# Changing a minibinder against UPF0234 protein KDB29_00995

The target is UPF0234 protein KDB29_00995 from a Planctomycetota bacterium.

Target sequence: MADSSMDIMATVDVHEVDNAWQQAVKEIGQRWDFKGKTAELEWNKAEKKVTITAADSMVLEAMLDIFKTKLAKRGINTKAMEHKSEEPAAGGAMRHIYTIIDGIPSDKAKEITKMIKAAKYKVQASIQGDVIRVTGKSRDVLQEIQQAVKDMDLPLPISFGNYK

Starting binder, the first template: QRRRRPLTEAEKELFLLFMRLANEEPDREGPSPRVLRLMEQVRTYFGNGEHARAQRIMTDYVRANQ

Backbone model:
Amino acid sequence: MADSSMDIMATVDVHEVDNAWQQAVKEIGQRWDFKGKTAELEWNKAEKKVTITAADSMVLEAMLDIFKTKLAKRGINTKAMEHKSEEPAAGGAMRHIYTIIDGIPSDKAKEITKMIKAAKYKVQASIQGDVIRVTGKSRDVLQEIQQAVKDMDLPLPISFGNYK
Amino acid sequence: QRRRRPLTEAEKELFLLFMRLANEEPDREGPSPRVLRLMEQVRTYFGNGEHARAQRIMTDYVRANQ
């Protein structure tokens, strides 16, 4: 009697982002190639906003690599880092602004549910807040949907869980 | 004063690897004075548009320390 279900998610543990940020700031402070150069990595947990202010593009690329490495070591899919804008900073420095995606954005959720509907899978797909719940009679079909969503190659930290 | 061009993807990968190895030398608290000079030379050469010279320094260092 059991329908099977799963959630399609893009969930990021914000506490682990905070921990990755702390480790990245420590490494940035230890970099000898940054001495005397602007190299500031800011994290605003409430806004889920990451701001990198760097003296030049070489410093910026290195800081981004450091931060992404710390995120990955803590199990955070670095597709969660969405570039939002660039602006100049004092003294000819550059500032890049990112957000951490946590939850499926509504436009992407609609894109996923449209794909599921167009492919005519025998399931019900419902947007529930920031996740998509997929319910059907066949676990094999749910697994097919997982692969189809992965094949969309969305710029999101896609994961699957809450199996029932 | 030279106008800096963007690094290619291959140059970025080599640069990131070089800087990681140079900053993480085993059994030391930071790069040796020689390695510090190499790091500064690489930045200077990239800043002057002399990408081939920067690449040679980085390639030689990575080859010797990998």
């Amino acid at each position: 009697m059991a329908d099977s279900s799963m959630d399609i998610m893009a969930t990021v543990d914000v506490h682990e982002v905070d921990n990755a940020w702390q480790q990245a700031v420590k490494e940035i402070g230890q970099r000898w190639d940054f001495k005397g150069k602007t190299a500031e990595l800011e994290w605003n947990k409430a806004e889920k906003k990451v701001t990198i202010t760097a003296a030049d593009s070489m410093v910026l690329e290195a800081m981004l690599d450091i931060f992404k490495t710390k995120l990955a070591k803590r199990g955070i899919n670095t597709k969660a880092m969405e570039h939002k804008s660039e602006e100049p900073a004092a003294g000819g420095a550059m500032r890049h602004i990112y957000t951490i995606i946590d939850g499926i954005p509504s436009d992407k959720a609609k894109e996923i549910t449209k794909m599921i509907k167009a492919a005519k899978y025998k399931v019900q797909a419902s947007i529930q807040g920031d996740v998509i719940r997929v319910t059907g009679k066949s676990r094999d079909v749910l697994q097919e949907i997982q692969q189809a969503v992965k094949d969309m190659d969305l710029p999101l930290p896609i994961s699957f869980g809450n199996y029932k | 004063q030279r106008r800096r061009r963007p690094l290619t993807e291959a140059e970025k990968e080599l640069f990131l690897l070089f800087m990681r190895l140079a900053n993480e030398e085993p059994d030391r608290e930071g790069p040796s004075p020689r390695v510090l000079r190499l790091m500064e030379q690489v930045r200077t050469y990239f800043g002057n548009g002399e990408h081939a010279r920067a690449q040679r320094i980085m390639t030689d260092y990575v080859r010797a320390n990998q």

All structures and binding outcomes here are computer predictions, not measurements.

## Round 1

What happens on changing binder Phe15 to Tyr, Met39 to Ile and Arg43 to Glu? Phe15 touches target Met58, and Met39 touches target Asp33. Arg43 lies against target Lys37 and Met58 and forms a salt bridge with Asp56.

Result: Predicted affinity falls sharply, and the binder has no reliable placement. Glu43 may repel target Asp56, though the other changes could contribute.

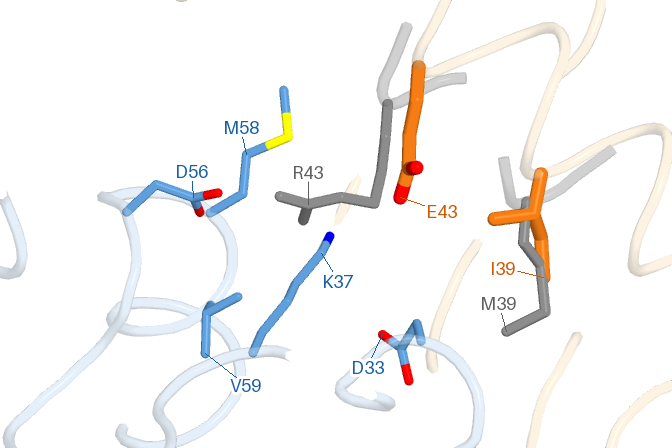
Arg43 to Glu and Met39 to Ile, with old side chains gray, new ones orange, and target Asp33, Lys37, Asp56 and Met58 blue. In every panel, a dashed line is a polar contact in that particular model; some don't hold up in repeat predictions, and the text doesn't count them.

## Round 2

How does the template respond to Met19 to Phe, Asn23 to Arg and Glu29 to Phe? Met19 touches target Asp33, while Glu29 grazes target Trp32. Asn23 rests against target Arg31 and hydrogen-bonds to Asp33 and the Trp32 backbone.

Result: The combination is predicted to be strongly deleterious. No dependable complex emerges, perhaps because bulkier side chains disrupt the close fit around Asn23.

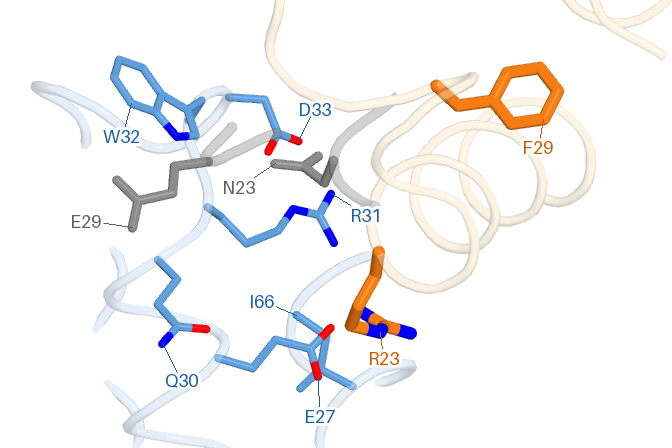
Asn23 to Arg and Glu29 to Phe, overlaid on the template pose near target Arg31, Trp32 and Asp33.

## Round 3

What follows from Arg4 to Glu, Asn23 to Ala and Met39 to Lys? Arg4 has no lasting target contact, whereas Asn23 and Met39 both meet target Asp33.

Result: A much weaker binder is expected, with its position uncertain. Alanine cannot make side-chain hydrogen bonds, a plausible cause, although lysine may also replace methionine's packing poorly.

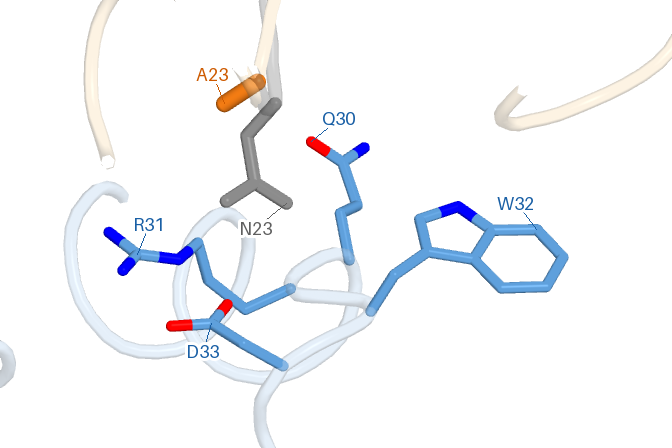
Asn23 to Ala, overlaid on the template pose near target Arg31, Trp32 and Asp33.

## Round 4

What about Arg4 to Ala, in a loop without steady contacts, and Asn23 to Asp, at the hydrogen bonds to target Trp32 and Asp33?

Result: Predicted affinity drops steeply, leaving no trustworthy pose. Aspartate keeps asparagine's shape but trades its hydrogen-bond donor for a negative charge, probably a poor match for target Asp33.

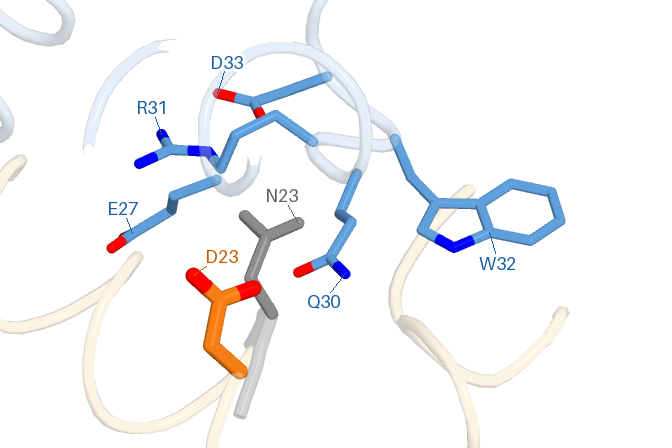
Asn23 to Asp, overlaid on the template pose near target Arg31, Trp32 and Asp33.

## Round 5

How do Leu16 to Ser, Met19 to Leu and Pro31 to Arg fare? In helix 1, Leu16 touches target Ala62 and Asp65, and Met19 touches target Asp33. Loop residue Pro31 meets target Trp32.

Result: Together they are predicted to be highly deleterious, and the binder cannot be placed confidently. Lost nonpolar packing is a likely reason, but no single change can be blamed.

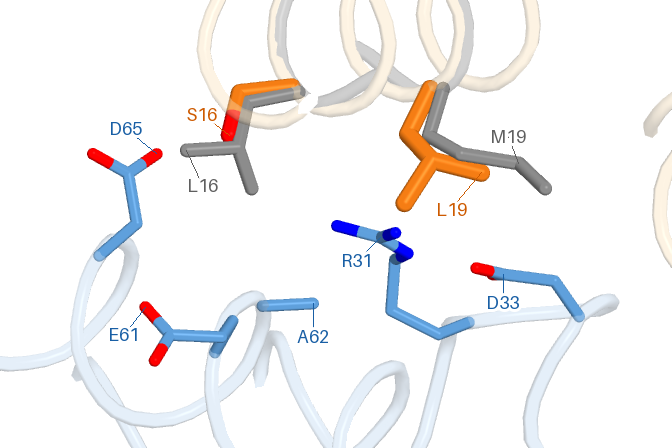
Leu16 to Ser and Met19 to Leu, overlaid on the template pose near target Asp33, Ala62 and Asp65.

## Round 6

What comes of binder Asp27 to Glu, in a loop, and Tyr61 to Phe, in helix 3? Neither original residue consistently touches the target.

Result: Predicted affinity falls and the pose becomes uncertain. The contacts do not explain this loss.

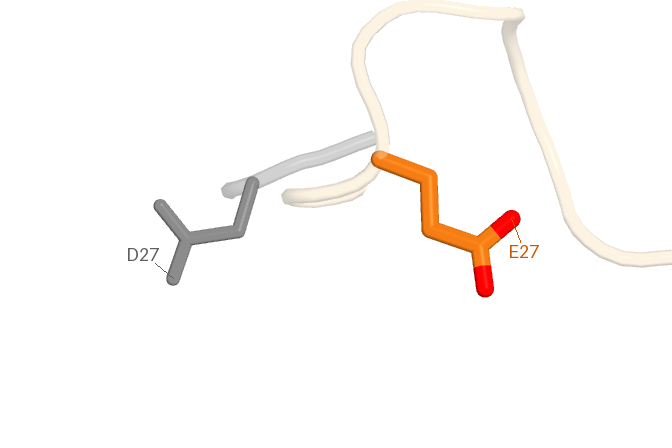
Asp27 to Glu, overlaid on the template pose, with no target residue nearby.

## Round 7

What is the effect of Arg2 to Pro, Gly30 to Pro and Arg43 to Tyr? Arg2 makes no steady contact, and Gly30 brushes target Trp32. Arg43, in helix 2, pairs with target Asp56 and touches Met58 and the similarly charged Lys37.

Result: Predicted affinity rises greatly, and this becomes the template. Tyr43 hydrogen-bonds to target Asp33 and nestles against Asp33, Lys37, Met58 and Val59. Pro30 rests on target Trp32, binder Leu7 now reaches target Met58, and Pro2 stays unengaged. Tyrosine probably relieves charge repulsion while adding packing, and proline may stiffen the loop against the tryptophan ring. Their separate shares are unknown.

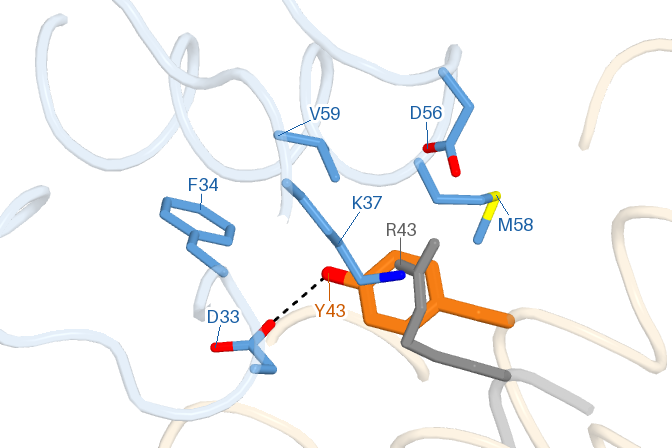
Arg43 to Tyr among target Asp33, Lys37, Asp56, Met58 and Val59.

## Round 8

What do Leu38 to Gln and Glu40 to Gln do? Both sit in helix 2 without persistent target contacts.

Result: The pair is predicted to be beneficial and joins the template. Gln40 hydrogen-bonds to target Lys37, while Gln38 finds no partner. The new bond may explain the gain, though the contacts do not reveal why glutamate failed to pair with that lysine.

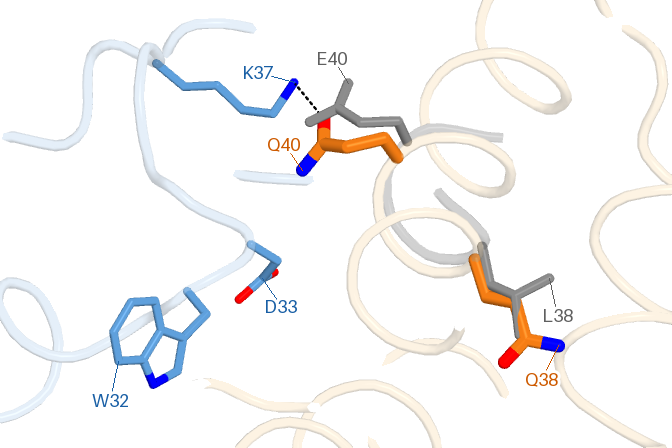
Glu40 to Gln and Leu38 to Gln, with target Trp32, Asp33 and Lys37.

## Round 9

How about Leu21 to Met, Val35 to Thr and Gln40 to Glu? Of these, only Gln40 has a steady partner, target Lys37.

Result: This is expected to be a far weaker binder, lacking a reliable pose. Losing the glutamine is the likeliest cause, even though glutamate's charge would seem to suit lysine.

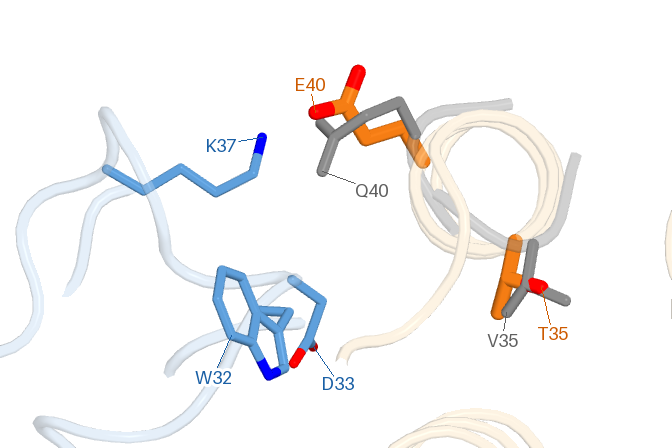
Gln40 to Glu and Val35 to Thr, overlaid on the template pose with target Trp32, Asp33 and Lys37.

## Round 10

What happens with Val35 to Thr in helix 2, plus Gln55 to Glu and Val62 to Ile in helix 3? None of the three regularly meets the target.

Result: The set is predicted to be neutral, so the template stays. The replacements also lack contacts, which probably explains the tolerance.

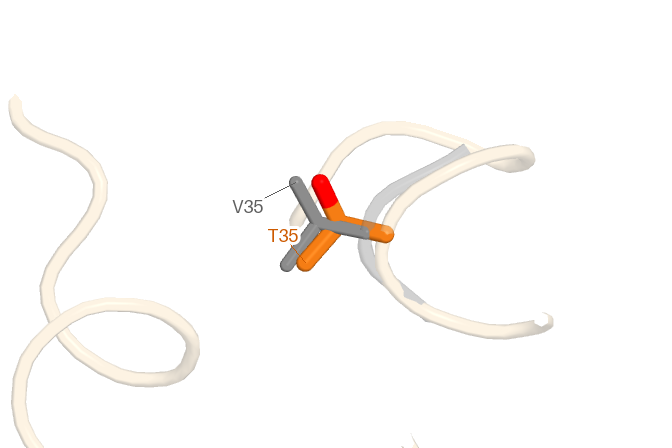
Val35 to Thr, with no target residue nearby.

## Round 11

What follows from Leu17 to Arg, Arg34 to Glu and Gln55 to Glu, one in each helix and all without steady target contacts?

Result: Predicted affinity is about the same, and the changes are not kept. The new charges find no target partners, suggesting that charge matters little here.

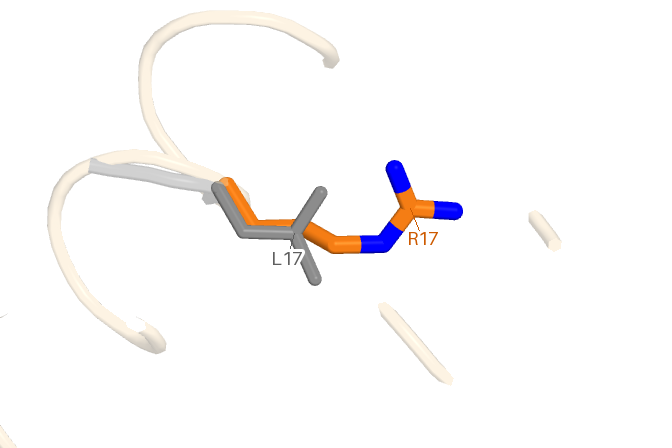
Leu17 to Arg, with no target residue nearby.

## Round 12

How do Leu21 to Met and Arg34 to Glu behave together? Neither helical position engages the target.

Result: The predicted effect is neutral, with no new contacts, and the template stands. Met21 and Thr35 have now each been tolerated, pointing further toward Glu40 as the problem in round 9.

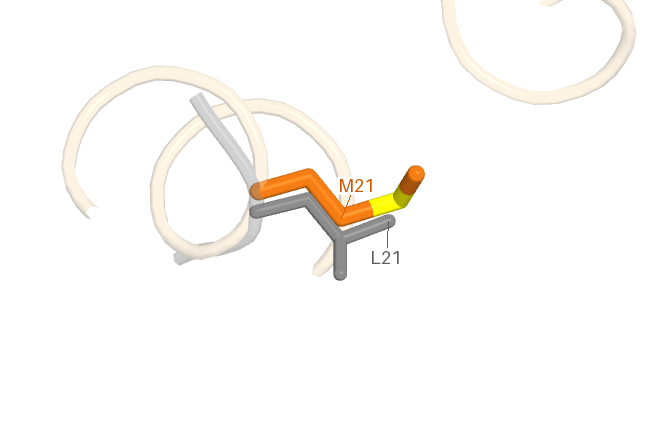
Leu21 to Met, with no target residue nearby.

## Round 13

What comes of Pro30 to Gly and Tyr43 to Met? Pro30 leans on target Trp32, while Tyr43 bonds to target Asp33 and touches Lys37, Met58 and Val59.

Result: Predicted affinity falls a long way. Met43 retains only target Met58, and Gln40 loses its bond to target Lys37. Gly30 merely skims target Trp32, although binder Leu36 gains contact there. A flexible nonpolar chain seems unable to replace tyrosine's ring and hydroxyl, and a looser loop may add to the loss.

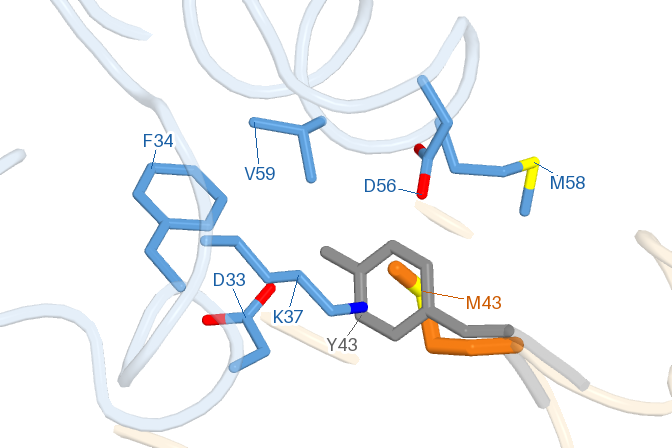
Tyr43 to Met among target Asp33, Lys37, Met58 and Val59.

## Round 14

What is the effect of Phe15 to Tyr, Pro30 to Gly and Gly49 to Arg? Phe15 touches target Met58, Pro30 touches target Trp32, and loop residue Gly49 has no partner.

Result: A weaker binder is expected. Tyr15 still meets target Met58, Gly30 hardly reaches target Trp32, and Arg49 stays free. Tyr43 shifts its bond and packing from target Asp33 to Asp56, Gln40 loses its bond to target Lys37, and binder Glu24 approaches the like-charged target Glu27. Either this rearrangement or the reduced loop contact could be responsible.

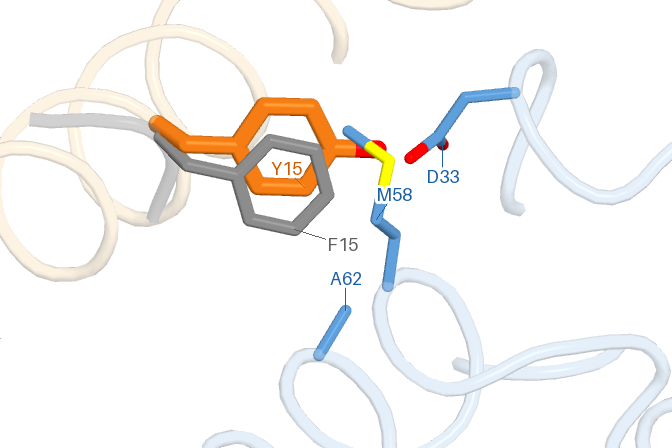
Phe15 to Tyr, with target Asp33, Met58 and Ala62.

## Round 15

How does the template take Asn23 to Lys, Glu29 to Ser and Gln40 to Ser? Asn23 bonds to target Trp32 and Asp33, Glu29 grazes target Trp32, and Gln40 bonds to target Lys37.

Result: The set is predicted to be severely deleterious, with no convincing placement. Lysine may be too long, and serine too short, to reproduce the two amides' hydrogen bonds.

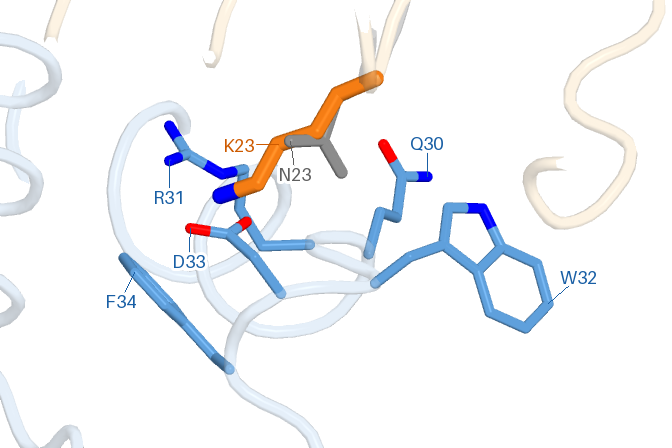
Asn23 to Lys, overlaid on the template pose near target Arg31, Trp32 and Asp33.

## Round 16

What about Arg4 to Ser, Leu21 to Met and Gln55 to Glu? These lie in the opening loop, helix 1 and helix 3, without lasting target contacts.

Result: Predicted affinity holds steady, and the template is retained. The new side chains also stay out of contact, the likely reason.

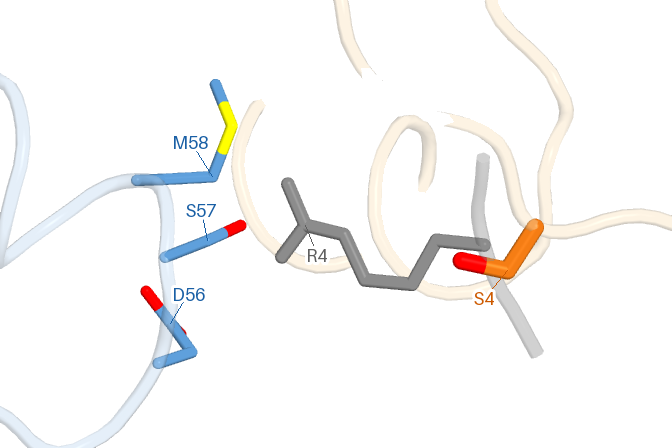
Arg4 to Ser, with target Asp56, Ser57 and Met58.

## Round 17

What do Phe15 to Val, Arg20 to Tyr and Asn23 to Lys do in helix 1? Phe15 touches target Met58, Arg20 forms a salt bridge with target Asp65, and Asn23 bonds to target Trp32 and Asp33.

Result: Predicted affinity plunges, and the pose is unresolved. Valine offers less surface, tyrosine cannot form the salt bridge, and lysine lacks the amide, so any of them could contribute.

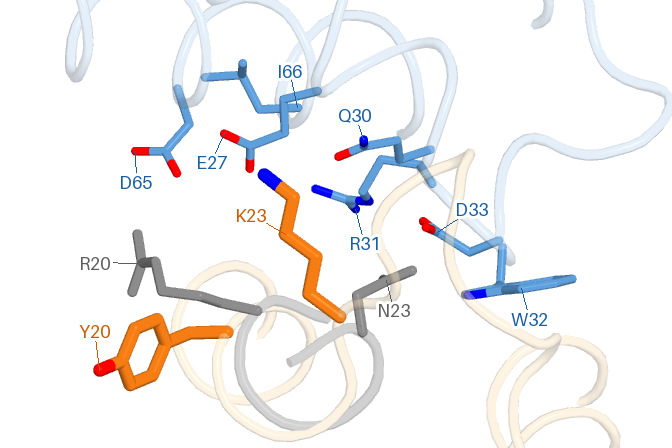
Asn23 to Lys and Arg20 to Tyr, overlaid on the template pose near target Trp32, Asp33 and Asp65.

## The best design and what the predictions favor

The round 8 template is best overall, with a confidently modelled interface and much higher predicted affinity than the start. It carries Arg2 to Pro, Gly30 to Pro, Leu38 to Gln, Glu40 to Gln and Arg43 to Tyr.

Final sequence: QPRRRPLTEAEKELFLLFMRLANEEPDREPPSPRVLRQMQQVYTYFGNGEHARAQRIMTDYVRANQ

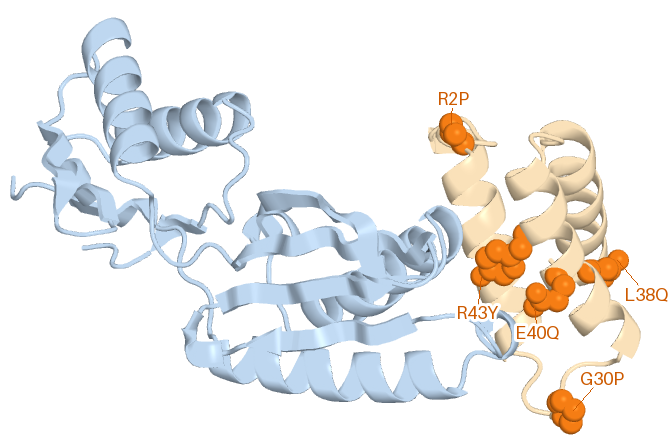
The final complex, with the target pale blue, the binder pale orange and changed side chains as orange spheres.

The predictions favor uncharged hydrogen-bonding side chains around target Asp33 and Lys37: the short amide Asn23, the longer amide Gln40 and the aromatic Tyr43. They also favor surrounding nonpolar contacts, with Pro30, Pro31 and Met39 against target Trp32, Met19 against target Asp33, Leu16 against target Ala62, and Leu7, Phe15 and Phe46 around target Met58. Positive Lys12 and Arg20 complement target Glu61 and Asp65 in the model, though Lys12, like Leu7 and Phe46, is never varied.

The predictions disfavor replacing Asn23, placing glutamate at binder position 40 or 43, shrinking Phe15 or Leu16, and giving up Pro30 or Tyr43. Binder positions 17, 21, 34, 35, 55 and 62 appear tolerant, but round 6 shows that lacking contacts does not guarantee tolerance. Because every round combines changes, these preferences for individual residues remain inferences.